The target is a DUF1854 domain-containing protein from Phycisphaerae, and the sequence used here may represent a single domain of it.

Target sequence: MKDVQRKSEPEAPGLVRLERNPAGQLVVHLPGSEAPVVDAGAARCFPWSMPDQYVSLRNADGKELVLLRSLDELDPASRKILDEELQGKVFNPVITRVVEFKHEFGVTNVTAETDRGTVTFQIRSRDDVRVLSDRRALLRDADGNSYELSDLDALDPASRKHLQQYF

The site combines strands and loops. One loop presents a largely hydrophobic stretch, Cys45, Phe46, Pro47, Trp48, Ser49 and Met50, with Tyr54 and Phe91 nearby. The site also includes the positively charged Arg58, Arg116, Arg130 and Arg140.

The binder is a 74-residue minibinder that meets this surface with its first and third helices.

Starting sequence: SLNYEELKEAMIKVEKAFLKAMKTGEYKEVYKEAKELRKILEKNKKVAKRAIDFMLEVIQILMDMAKKEIEAQQ

In silico complex, binder last:
Amino acid sequence: MKDVQRKSEPEAPGLVRLERNPAGQLVVHLPGSEAPVVDAGAARCFPWSMPDQYVSLRNADGKELVLLRSLDELDPASRKILDEELQGKVFNPVITRVVEFKHEFGVTNVTAETDRGTVTFQIRSRDDVRVLSDRRALLRDADGNSYELSDLDALDPASRKHLQQYF
Amino acid sequence: SLNYEELKEAMIKVEKAFLKAMKTGEYKEVYKEAKELRKILEKNKKVAKRAIDFMLEVIQILMDMAKKEIEAQQ
């Protein structure tokens, strides 16, 4: 199988390093290049099959700078920055309304409207709810799918009543 | 009409076709599947625009990668 990183440096790849500048932009330092690329972006090539592999770093025009075969190639500080950059590119449905919230037989059955359609899933325990802030959370279902609550206070009152118990 | 879970499964098939093509060097099926799924996504009004735009972006990234791989074989 060919190396999908064929346009990158011909010599052994050095470490790609990421940082944020004071404007909050992603900055990419390519090995063998003196000038960093500012206002960069990132995109997953296989968001469902291999979310942590084959991540494309791109310039402001959308042109690929480098293709990372694994996020594990990055030093920990760069990895954290890239994880933050990709957070908005994780394909998690965003809950917009809770249609049904029913606790039965030790699990909570949730039917929710999301920005990606209506979903039905089960929360088995509070451990499946990862609270990120006083208004944000990730809910994980029994199949490993995640659903995002981006702002508890933006929900209609009935939906907020169901979900506020986890905060 | 298709729901989000059906579209997600269809997109995963495109991803798997690409991973297979990376091993074989043959990308014709990737182009065929991506083109067909793109048409379905553009016509599906029951799925949120954000989700459709995201899937179309991923399809475009995969097609661009396939083009680069084919050009490198020449």
């Amino acid at each position: 199988m060919k190396d999908v990183q064929r346009k990158s440096e011909p010599e052994a790849p050095g470490l790609v390093r990421l940082e944020r500048n004071p404007a909050g932009q992603l900055v990419v330092h390519l090995p063998g290049s003196e000038a960093p690329v500012v206002d960069a972006g990132a995109a997953r090539c296989f968001p469902w099959s291999m979310p942590d592999q084959y991540v494309s770093l791109r310039n402001a025009d959308g042109k690929e700078l480098v293709l990372l075969r694994s996020l594990d190639e990055l030093d920990p500080a760069s990895r954290k920055i890239l994880d933050e950059e990709l957070q908005g590119k994780v394909f998690n449905p965003v809950i917009t309304r809770v249609v049904e919230f029913k606790h039965e037989f030790g699990v909570t059955n949730v039917t929710a409207e999301t920005d990606r359609g209506t979903v039905t899933f089960q929360i088995r325990s509070r451990d499946d709810v990862r609270v990120l802030s006083d208004r944000r959370a990730l809910l994980r279902d029994a199949d490993g799918n995640s659903y995002e609550l981006s702002d508890l206070d933006a929900l209609d009152p009935a939906s907020r009543k169901h979900l506020q118990q986890y905060f | 009409s298709l729901n989000y879970e059906e579209l997600k499964e269809a997109m995963i098939k495109v991803e798997k076709a690409f991973l297979k093509a990376m091993k074989t060097g043959e990308y014709k099926e990737v182009y065929k599947e991506a083109k067909e799924l793109r048409k379905i996504l553009e016509k599906n009004k029951k799925v949120a625009k954000r989700a459709i735009d995201f899937m179309l972006e991923v399809i475009q990234i995969l097609m661009d990668m396939a083009k680069k791989e084919i050009e490198a074989q020449q």

All structures and binding outcomes described here come from a model, and none has been tested in the laboratory. Each design is made from the running best and compared with it.

## Design 1: positions 4, 22, 62 and 73

This design has methionine in place of Tyr4, Leu62 and Gln73, and alanine in place of Met22. Computed binding goes down sharply.

In the starting binder, Tyr4 and Met22 of helix 1 rest against the target's Arg116 and its Val4 and Tyr54, respectively. On helix 3, Leu62 covers the target's Cys45 and Phe46, while Gln73 only grazes Lys2. The model cannot place the variant reliably, so its contacts are unknown. Losing an aromatic ring and shortening a hydrophobic side chain could both cost packing, but no single substitution can be blamed. The starting design remains the running best.

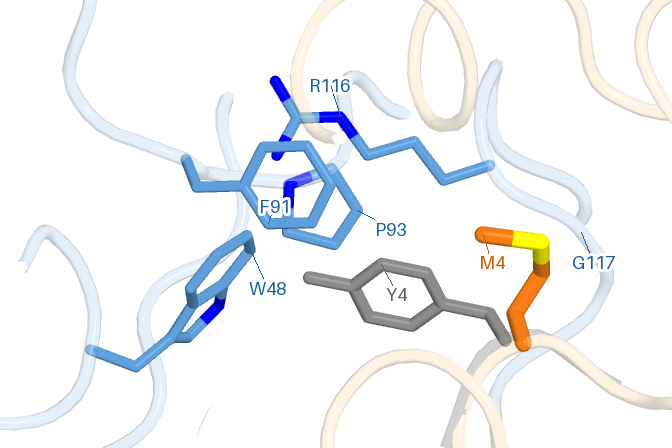
Methionine in place of Tyr4 near the target's Trp48, Phe91 and Arg116, with the old side chain gray, the new one orange and target residues blue. Dashes in these pictures mark polar contacts in a single prediction; a bond that most other predictions lack is treated as absent in the text.

## Design 2: position 22

With phenylalanine in place of Met22, on helix 1, the design ranks lower for predicted binding.

Methionine lies against the target's Val4 and Tyr54, whereas the ring only brushes Phe46. The binder shifts, separating its Glu15 from packing against target Ser49 and its Phe18 from target Phe46. A rigid ring may fit this particular arrangement less easily than a flexible chain. The substitution is dropped.

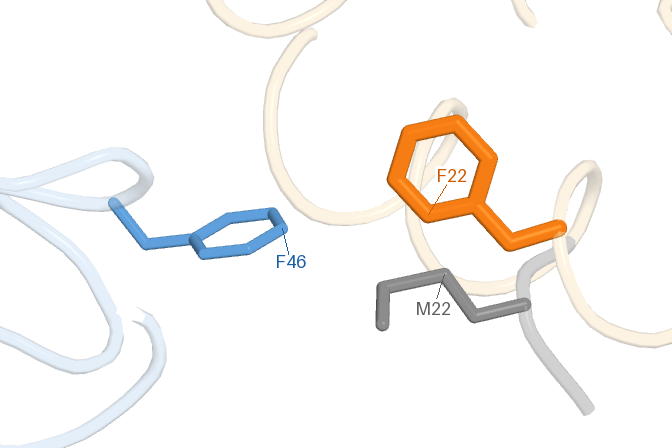
Phenylalanine in place of Met22, beside the target's Phe46.

## Design 3: position 69

Serine in place of Glu69, late in helix 3, is predicted to be helpful.

The glutamate makes only glancing contact with the target's Lys2 and Val4, and the serine has no lasting partner. The binder settles into a somewhat different position, but the contacts do not explain the gain. This design becomes the running best.

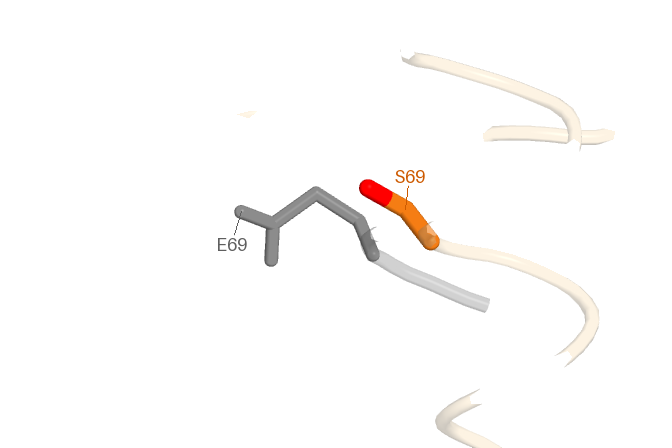
Serine in place of Glu69, with no target residue close enough to be drawn.

## Design 4: position 19

Valine in place of Leu19, on helix 1, makes the binder much less likely to bind, by the model.

Leucine nestles against the target's Phe46 and Met50; with valine, no dependable complex emerges. Valine is also hydrophobic, but it is shorter and branches next to the backbone, which makes it less comfortable in a helix. The position probably needs more reach than valine offers. Leu19 stays.

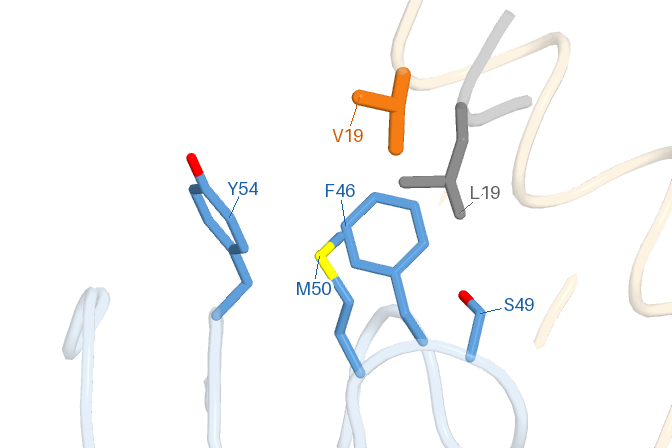
Valine in place of Leu19, with the target's Phe46, Ser49, Met50 and Tyr54.

## Design 5: position 8

The next design puts glutamate in place of Lys8, on helix 1, and computed binding is essentially unchanged.

Both side chains lie against the target's Trp48, and glutamate adds a hydrogen bond to it. Each has methylene groups that can rest on an aromatic ring, which may be why reversing the charge is tolerated. The substitution is not adopted at this step.

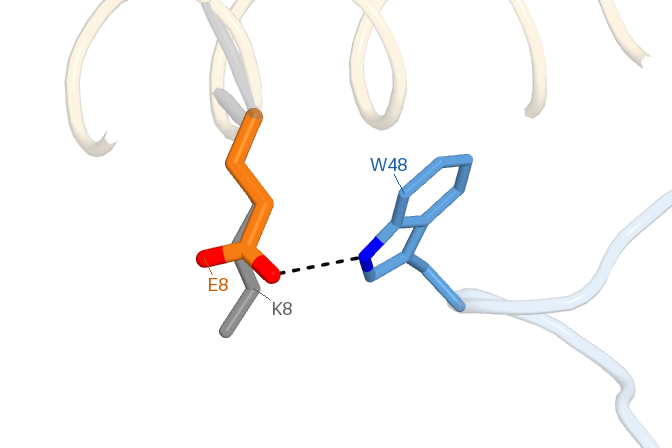
Glutamate in place of Lys8, next to the target's Trp48.

## Design 6: position 51

With aspartate in place of Ala51, on helix 3, computed binding goes up.

In the running best, the alanine has no persistent contact with the target. Aspartate forms a salt bridge with the target's Arg116, and the neighboring binder residue, Arg50, gains a hydrogen bond to the backbone of target Asn92. Pairing an acid with the arginine is a plausible source of the gain. Asp51 joins Ser69 in the new running best.

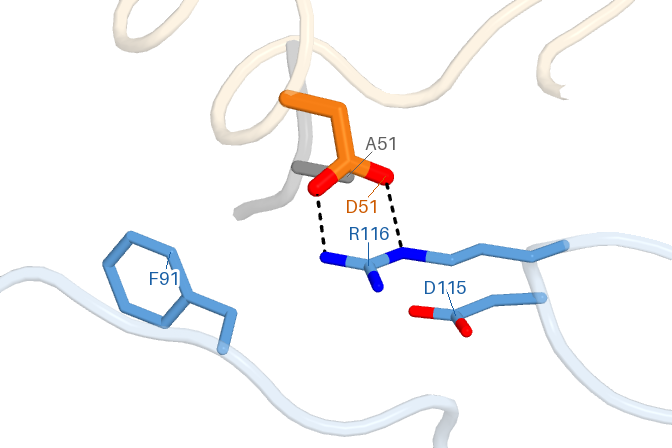
Aspartate in place of Ala51, with the target's Phe91, Asp115 and Arg116.

## Design 7: position 4

Glutamate in place of Tyr4, near the start of helix 1, is predicted to be harmful.

Tyrosine leans on the target's Arg116. Glutamate could in principle pair with that arginine, but it finds no stable partner. Binder Arg50 also loses its hydrogen bond to target Asn92, and some added packing between helix 3 and the target's Phe91 and Trp48 does not make up the difference. A ring seems more useful here than a negative charge, and Tyr4 is retained.

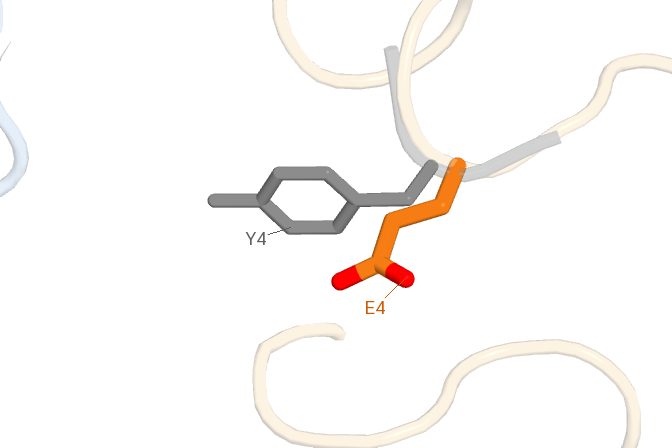
Glutamate in place of Tyr4, with no target residue near enough to appear.

## Design 8: position 55

Valine in place of Met55, on helix 3, is predicted to be harmless, though it brings no advantage.

Methionine touches the target's Trp48, and valine touches both Trp48 and Phe91. The binder's Tyr4 and Phe54 also move against Phe91, while Arg50 gives up its contacts with Phe91 and Asn92. Gains and losses appear to cancel. Unlike position 19, this position accepts a short hydrophobic side chain. The running best keeps Met55.

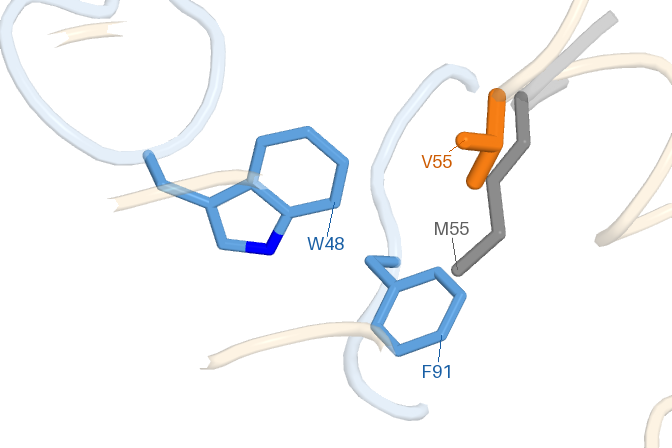
Valine in place of Met55, alongside the target's Trp48 and Phe91.

## Design 9: position 19

A design with methionine in place of Leu19 ranks level with the running best in predicted binding.

Methionine reaches the same target residues as leucine, Phe46 and Met50. Taken with the valine result, this suggests that sufficient hydrophobic length matters more than leucine's exact shape. Leucine is kept.

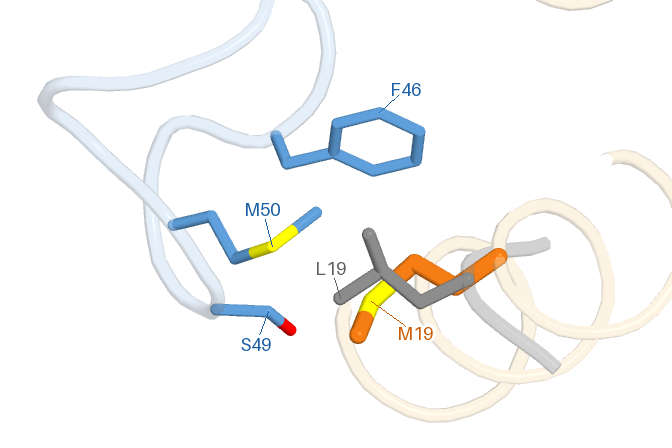
Methionine in place of Leu19, with the target's Phe46, Ser49 and Met50.

## Design 10: position 15

Lysine in place of Glu15, in the middle of helix 1, leaves computed binding about where it was.

Glutamate fits closely into the target's loop. It packs against Phe46, Trp48 and Ser49, and hydrogen-bonds to the backbone of Trp48 and Ser49 and to the Ser49 side chain. Lysine instead lies along Phe46 and Met50 and bonds to the backbone of Asp143.

The binder moves, so that its Lys8 and Ile12 leave target Trp48 and its Leu19 leaves Phe46. In exchange, its Leu2 meets target Arg116, and its Tyr4 meets Pro93 and Val119. The even outcome thus seems to reflect a different fit of similar quality. Glu15 remains.

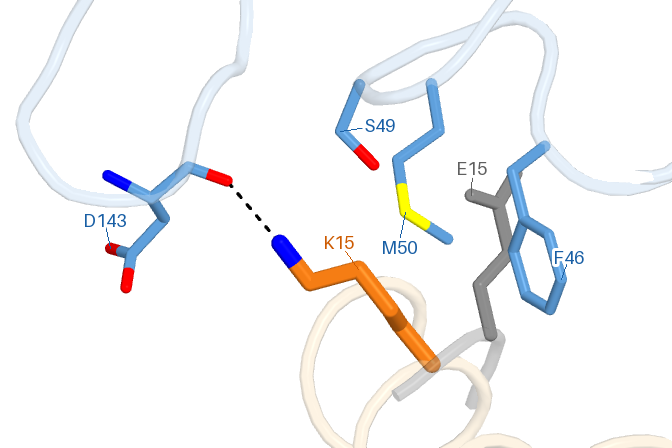
Lysine in place of Glu15, with the target's Phe46, Ser49, Met50 and Asp143.

## Design 11: position 22

Phenylalanine in place of Met22 is tried again, now with Ser69 and Asp51 present, and it makes no appreciable difference to predicted binding.

In this background, methionine and phenylalanine both sit against the target's Phe46 and Tyr54. The ring preserves the packing that it failed to preserve in design 2, so a substitution's effect can depend on the rest of the binder. Met22 is retained.

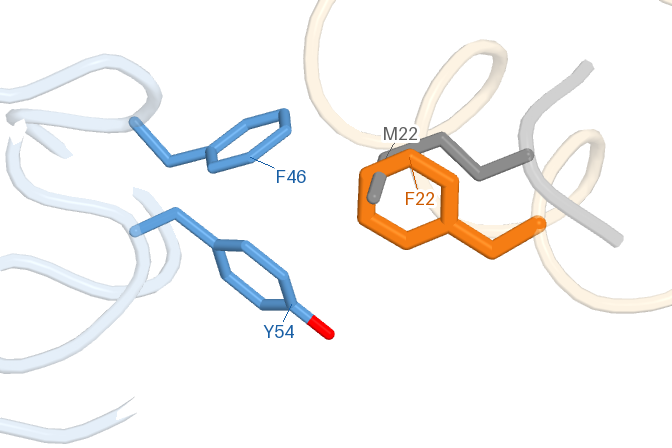
Phenylalanine in place of Met22, with the target's Phe46 and Tyr54.

## Design 12: position 15

With glutamine in place of Glu15, the design scores far below the running best for predicted binding.

Glutamine packs against the target's Phe46 and Met50 and keeps a hydrogen bond to Ser49, but loses the bonds to the loop backbone. As with lysine, the binder shifts, pulling Lys8 and Ile12 off target Trp48 and Leu19 off Phe46. A carboxylate probably accepts backbone hydrogen bonds here better than a neutral amide does. Lysine also gives up those bonds, but it finds compensating contacts that glutamine lacks. The substitution is discarded.

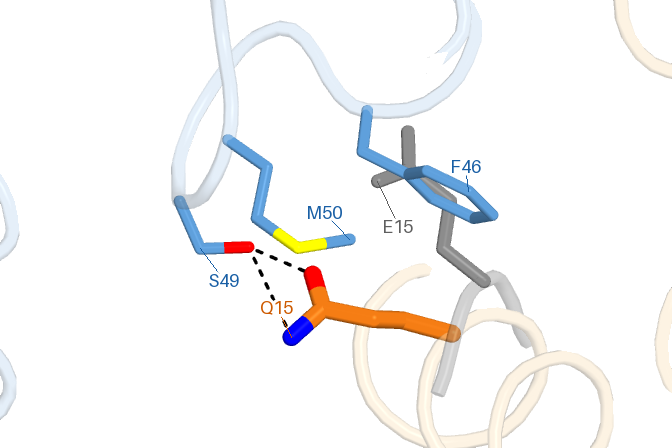
Glutamine in place of Glu15, with the target's Phe46, Ser49 and Met50.

## Design 13: positions 4, 8, 34 and 43

This design combines histidine in place of Tyr4, glutamate in place of Lys8, leucine in place of Ala34 and serine in place of Lys43. It ranks higher in predicted binding.

On helix 1, His4 rests on the target's Phe91, where tyrosine rested on Arg116. Lys8 simply lay against target Trp48, but Glu8 packs against Trp48 and Leu138, hydrogen-bonds to Trp48, Asn92 and Ser146, and forms a salt bridge with Arg140. The binder's Glu5 also pairs with Arg140, and its Glu9 reaches Arg130. Meanwhile, binder Asp51 loses its salt bridge to Arg116, and Arg50 lets go of Phe91 and Asn92. Positions 34 and 43, on helix 2, have no steady target contact before or after.

The acidic face of helix 1 suits the target's arginines. Yet Glu8 alone was neutral in design 5, so the gain belongs to the combination. All four substitutions enter the running best.

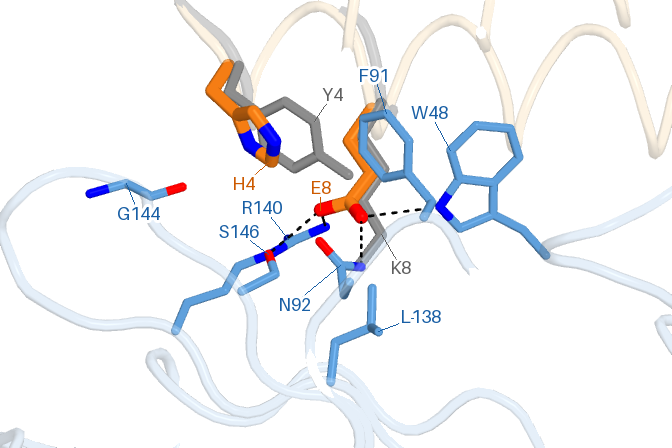
Glutamate in place of Lys8 and histidine in place of Tyr4, with the target's Trp48, Phe91, Asn92, Leu138, Arg140 and Ser146.

## Design 14: positions 5, 51, 61 and 62

Here the binder has glutamine in place of Glu5, glutamate in place of Asp51, arginine in place of Ile61 and lysine in place of Leu62. Computed binding goes down steeply.

On helix 1, Gln5 loses the salt bridge to target Arg140. On helix 3, Glu51 keeps the contact with Phe91 and pairs with Arg116. Ile61 hardly touched the target, whereas Arg61 presses a positive charge against Arg58. Lys62 still lies on Phe46, but trades leucine's packing on Cys45 for a backbone hydrogen bond.

The binder shifts, His4 leaves target Phe91, and Glu8 loses its bonds to Trp48 and Asn92. Repulsion, a lost salt bridge and a charge on a hydrophobic patch may all contribute, though their shares cannot be separated. None of these substitutions is kept.

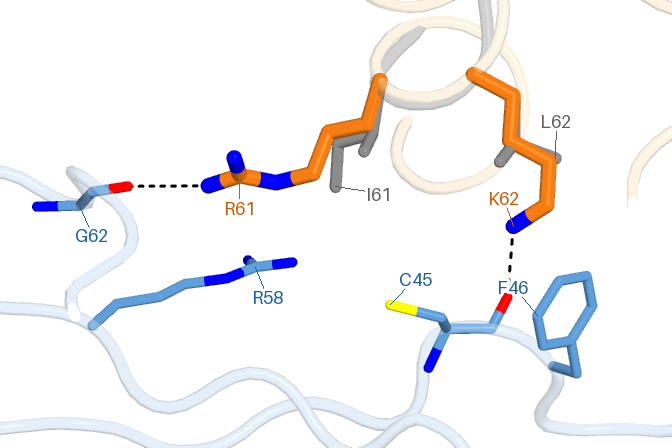
Arginine in place of Ile61 and lysine in place of Leu62, with the target's Cys45, Phe46 and Arg58.

## Design 15: position 8

Alanine in place of Glu8 makes the design less likely to bind, by the model.

A methyl group only skims the target's Trp48 and cannot reproduce the hydrogen bonds or the salt bridge to Arg140. The binder's Glu9 also loses contact with Arg130 and Arg140. This single substitution shows that Glu8 contributes in the present background, perhaps partly by holding its neighbor in position. Glu8 stays.

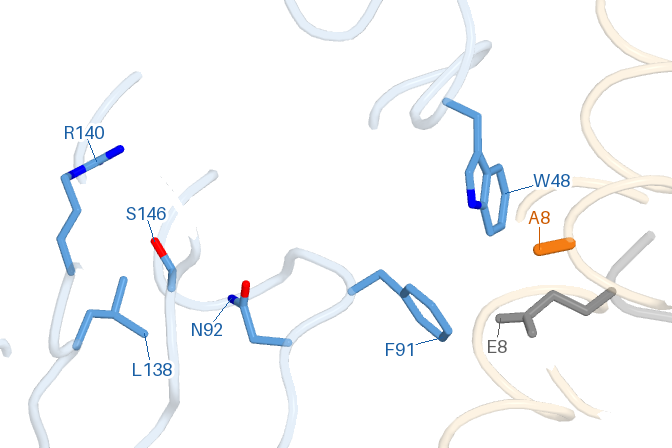
Alanine in place of Glu8, with the target's Trp48, Asn92, Leu138, Arg140 and Ser146.

## Design 16: positions 5, 15, 19 and 62

Arginine in place of Glu5, methionine in place of Glu15, and phenylalanine in place of both Leu19 and Leu62 are together predicted to be very harmful.

The model finds no convincing placement, so any explanation rests on the old contacts. Arg5 would bring a like charge toward target Arg140, and Met15 cannot make glutamate's hydrogen bonds to the loop. The larger rings might also crowd target Phe46, which both leucines touch. Which change matters most is unknown, and the running best stands.

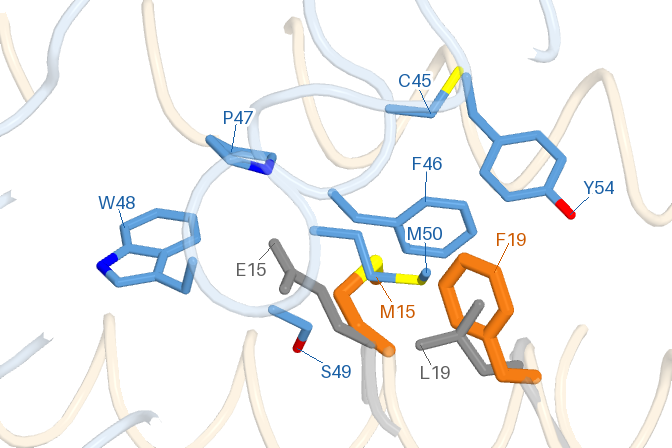
Methionine in place of Glu15 and phenylalanine in place of Leu19, beside the target's loop from Cys45 to Met50 and Tyr54.

## Design 17: positions 15, 16, 19 and 62

With lysine in place of Glu15, histidine in place of Lys16, serine in place of Leu19 and tyrosine in place of Leu62, the design ranks far lower in predicted binding.

Again, no trustworthy complex is obtained. Replacing Lys16, on helix 1, might relieve its repulsion with target Arg130. However, Lys15 gives up glutamate's loop bonds, Ser19 is too small and polar to cover Phe46 and Met50, and Tyr62 brings bulk and a hydroxyl toward Cys45 and Phe46. Lys15 alone was tolerated in an earlier background, and valine's result makes Ser19 a reasonable suspect, but neither is isolated here. The set is rejected.

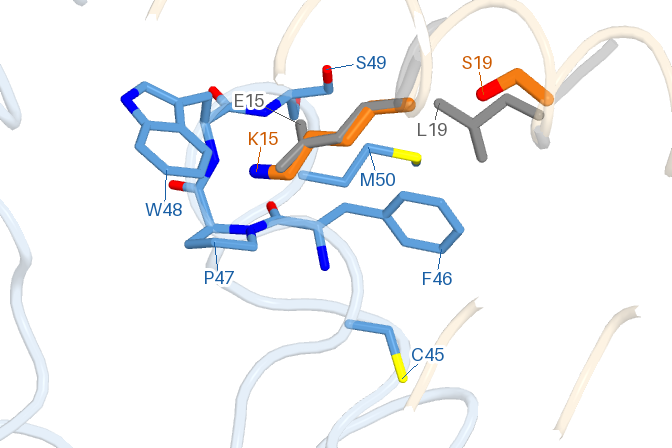
Lysine in place of Glu15 and serine in place of Leu19, beside the target's loop from Cys45 to Met50.

## The final design

The overall best is design 13, which carries His4, Glu8, Leu34, Ser43, Asp51 and Ser69. It ranks far above the starting design in predicted binding, and its interface is modelled with confidence.

Final sequence: SLNHEELEEAMIKVEKAFLKAMKTGEYKEVYKELKELRKILESNKKVAKRDIDFMLEVIQILMDMAKKSIEAQQ

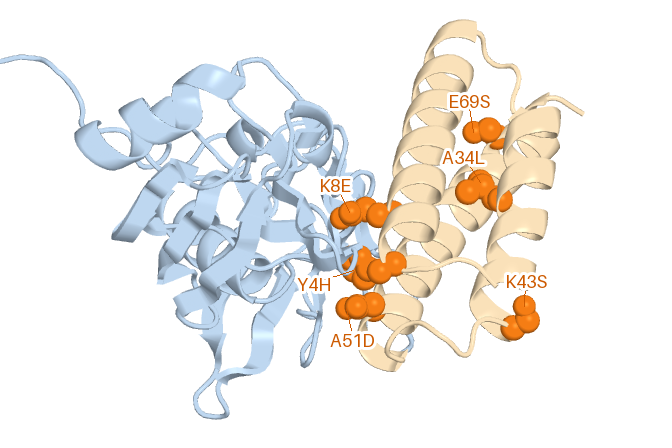
The final complex, with the target pale blue, the binder pale orange and the side chains that differ from the start as orange spheres.

## What the target asks of a binder

The predictions favor hydrophobic cover for the target's loop. The binder's Met11 and Ile12 meet Trp48, while Phe18, Leu19 and Met22 gather around Phe46. From helix 3, Phe54, Met55, Val58 and Leu62 cover Cys45 through Trp48 and Phe91. Position 19 needs the reach of leucine or methionine, whereas position 55 also accepts valine. At position 4, a ring appears preferable to an acid.

Around this core, the predictions favor well-placed carboxylates. Binder Glu15 bonds to the loop backbone, Glu8 links Trp48, Asn92, Ser146 and Arg140, and Glu5 and Glu9 face the target's Arg140 and Arg130. Aspartate at position 51 helps when introduced, although its salt bridge to Arg116 is absent from the final complex.

The clearest changes to avoid are valine at position 19, glutamine at 15, alanine at 8 and glutamate at 4. Positive charges facing the target's arginines and replacements for Leu62 also look risky, but those substitutions were tried only in combination.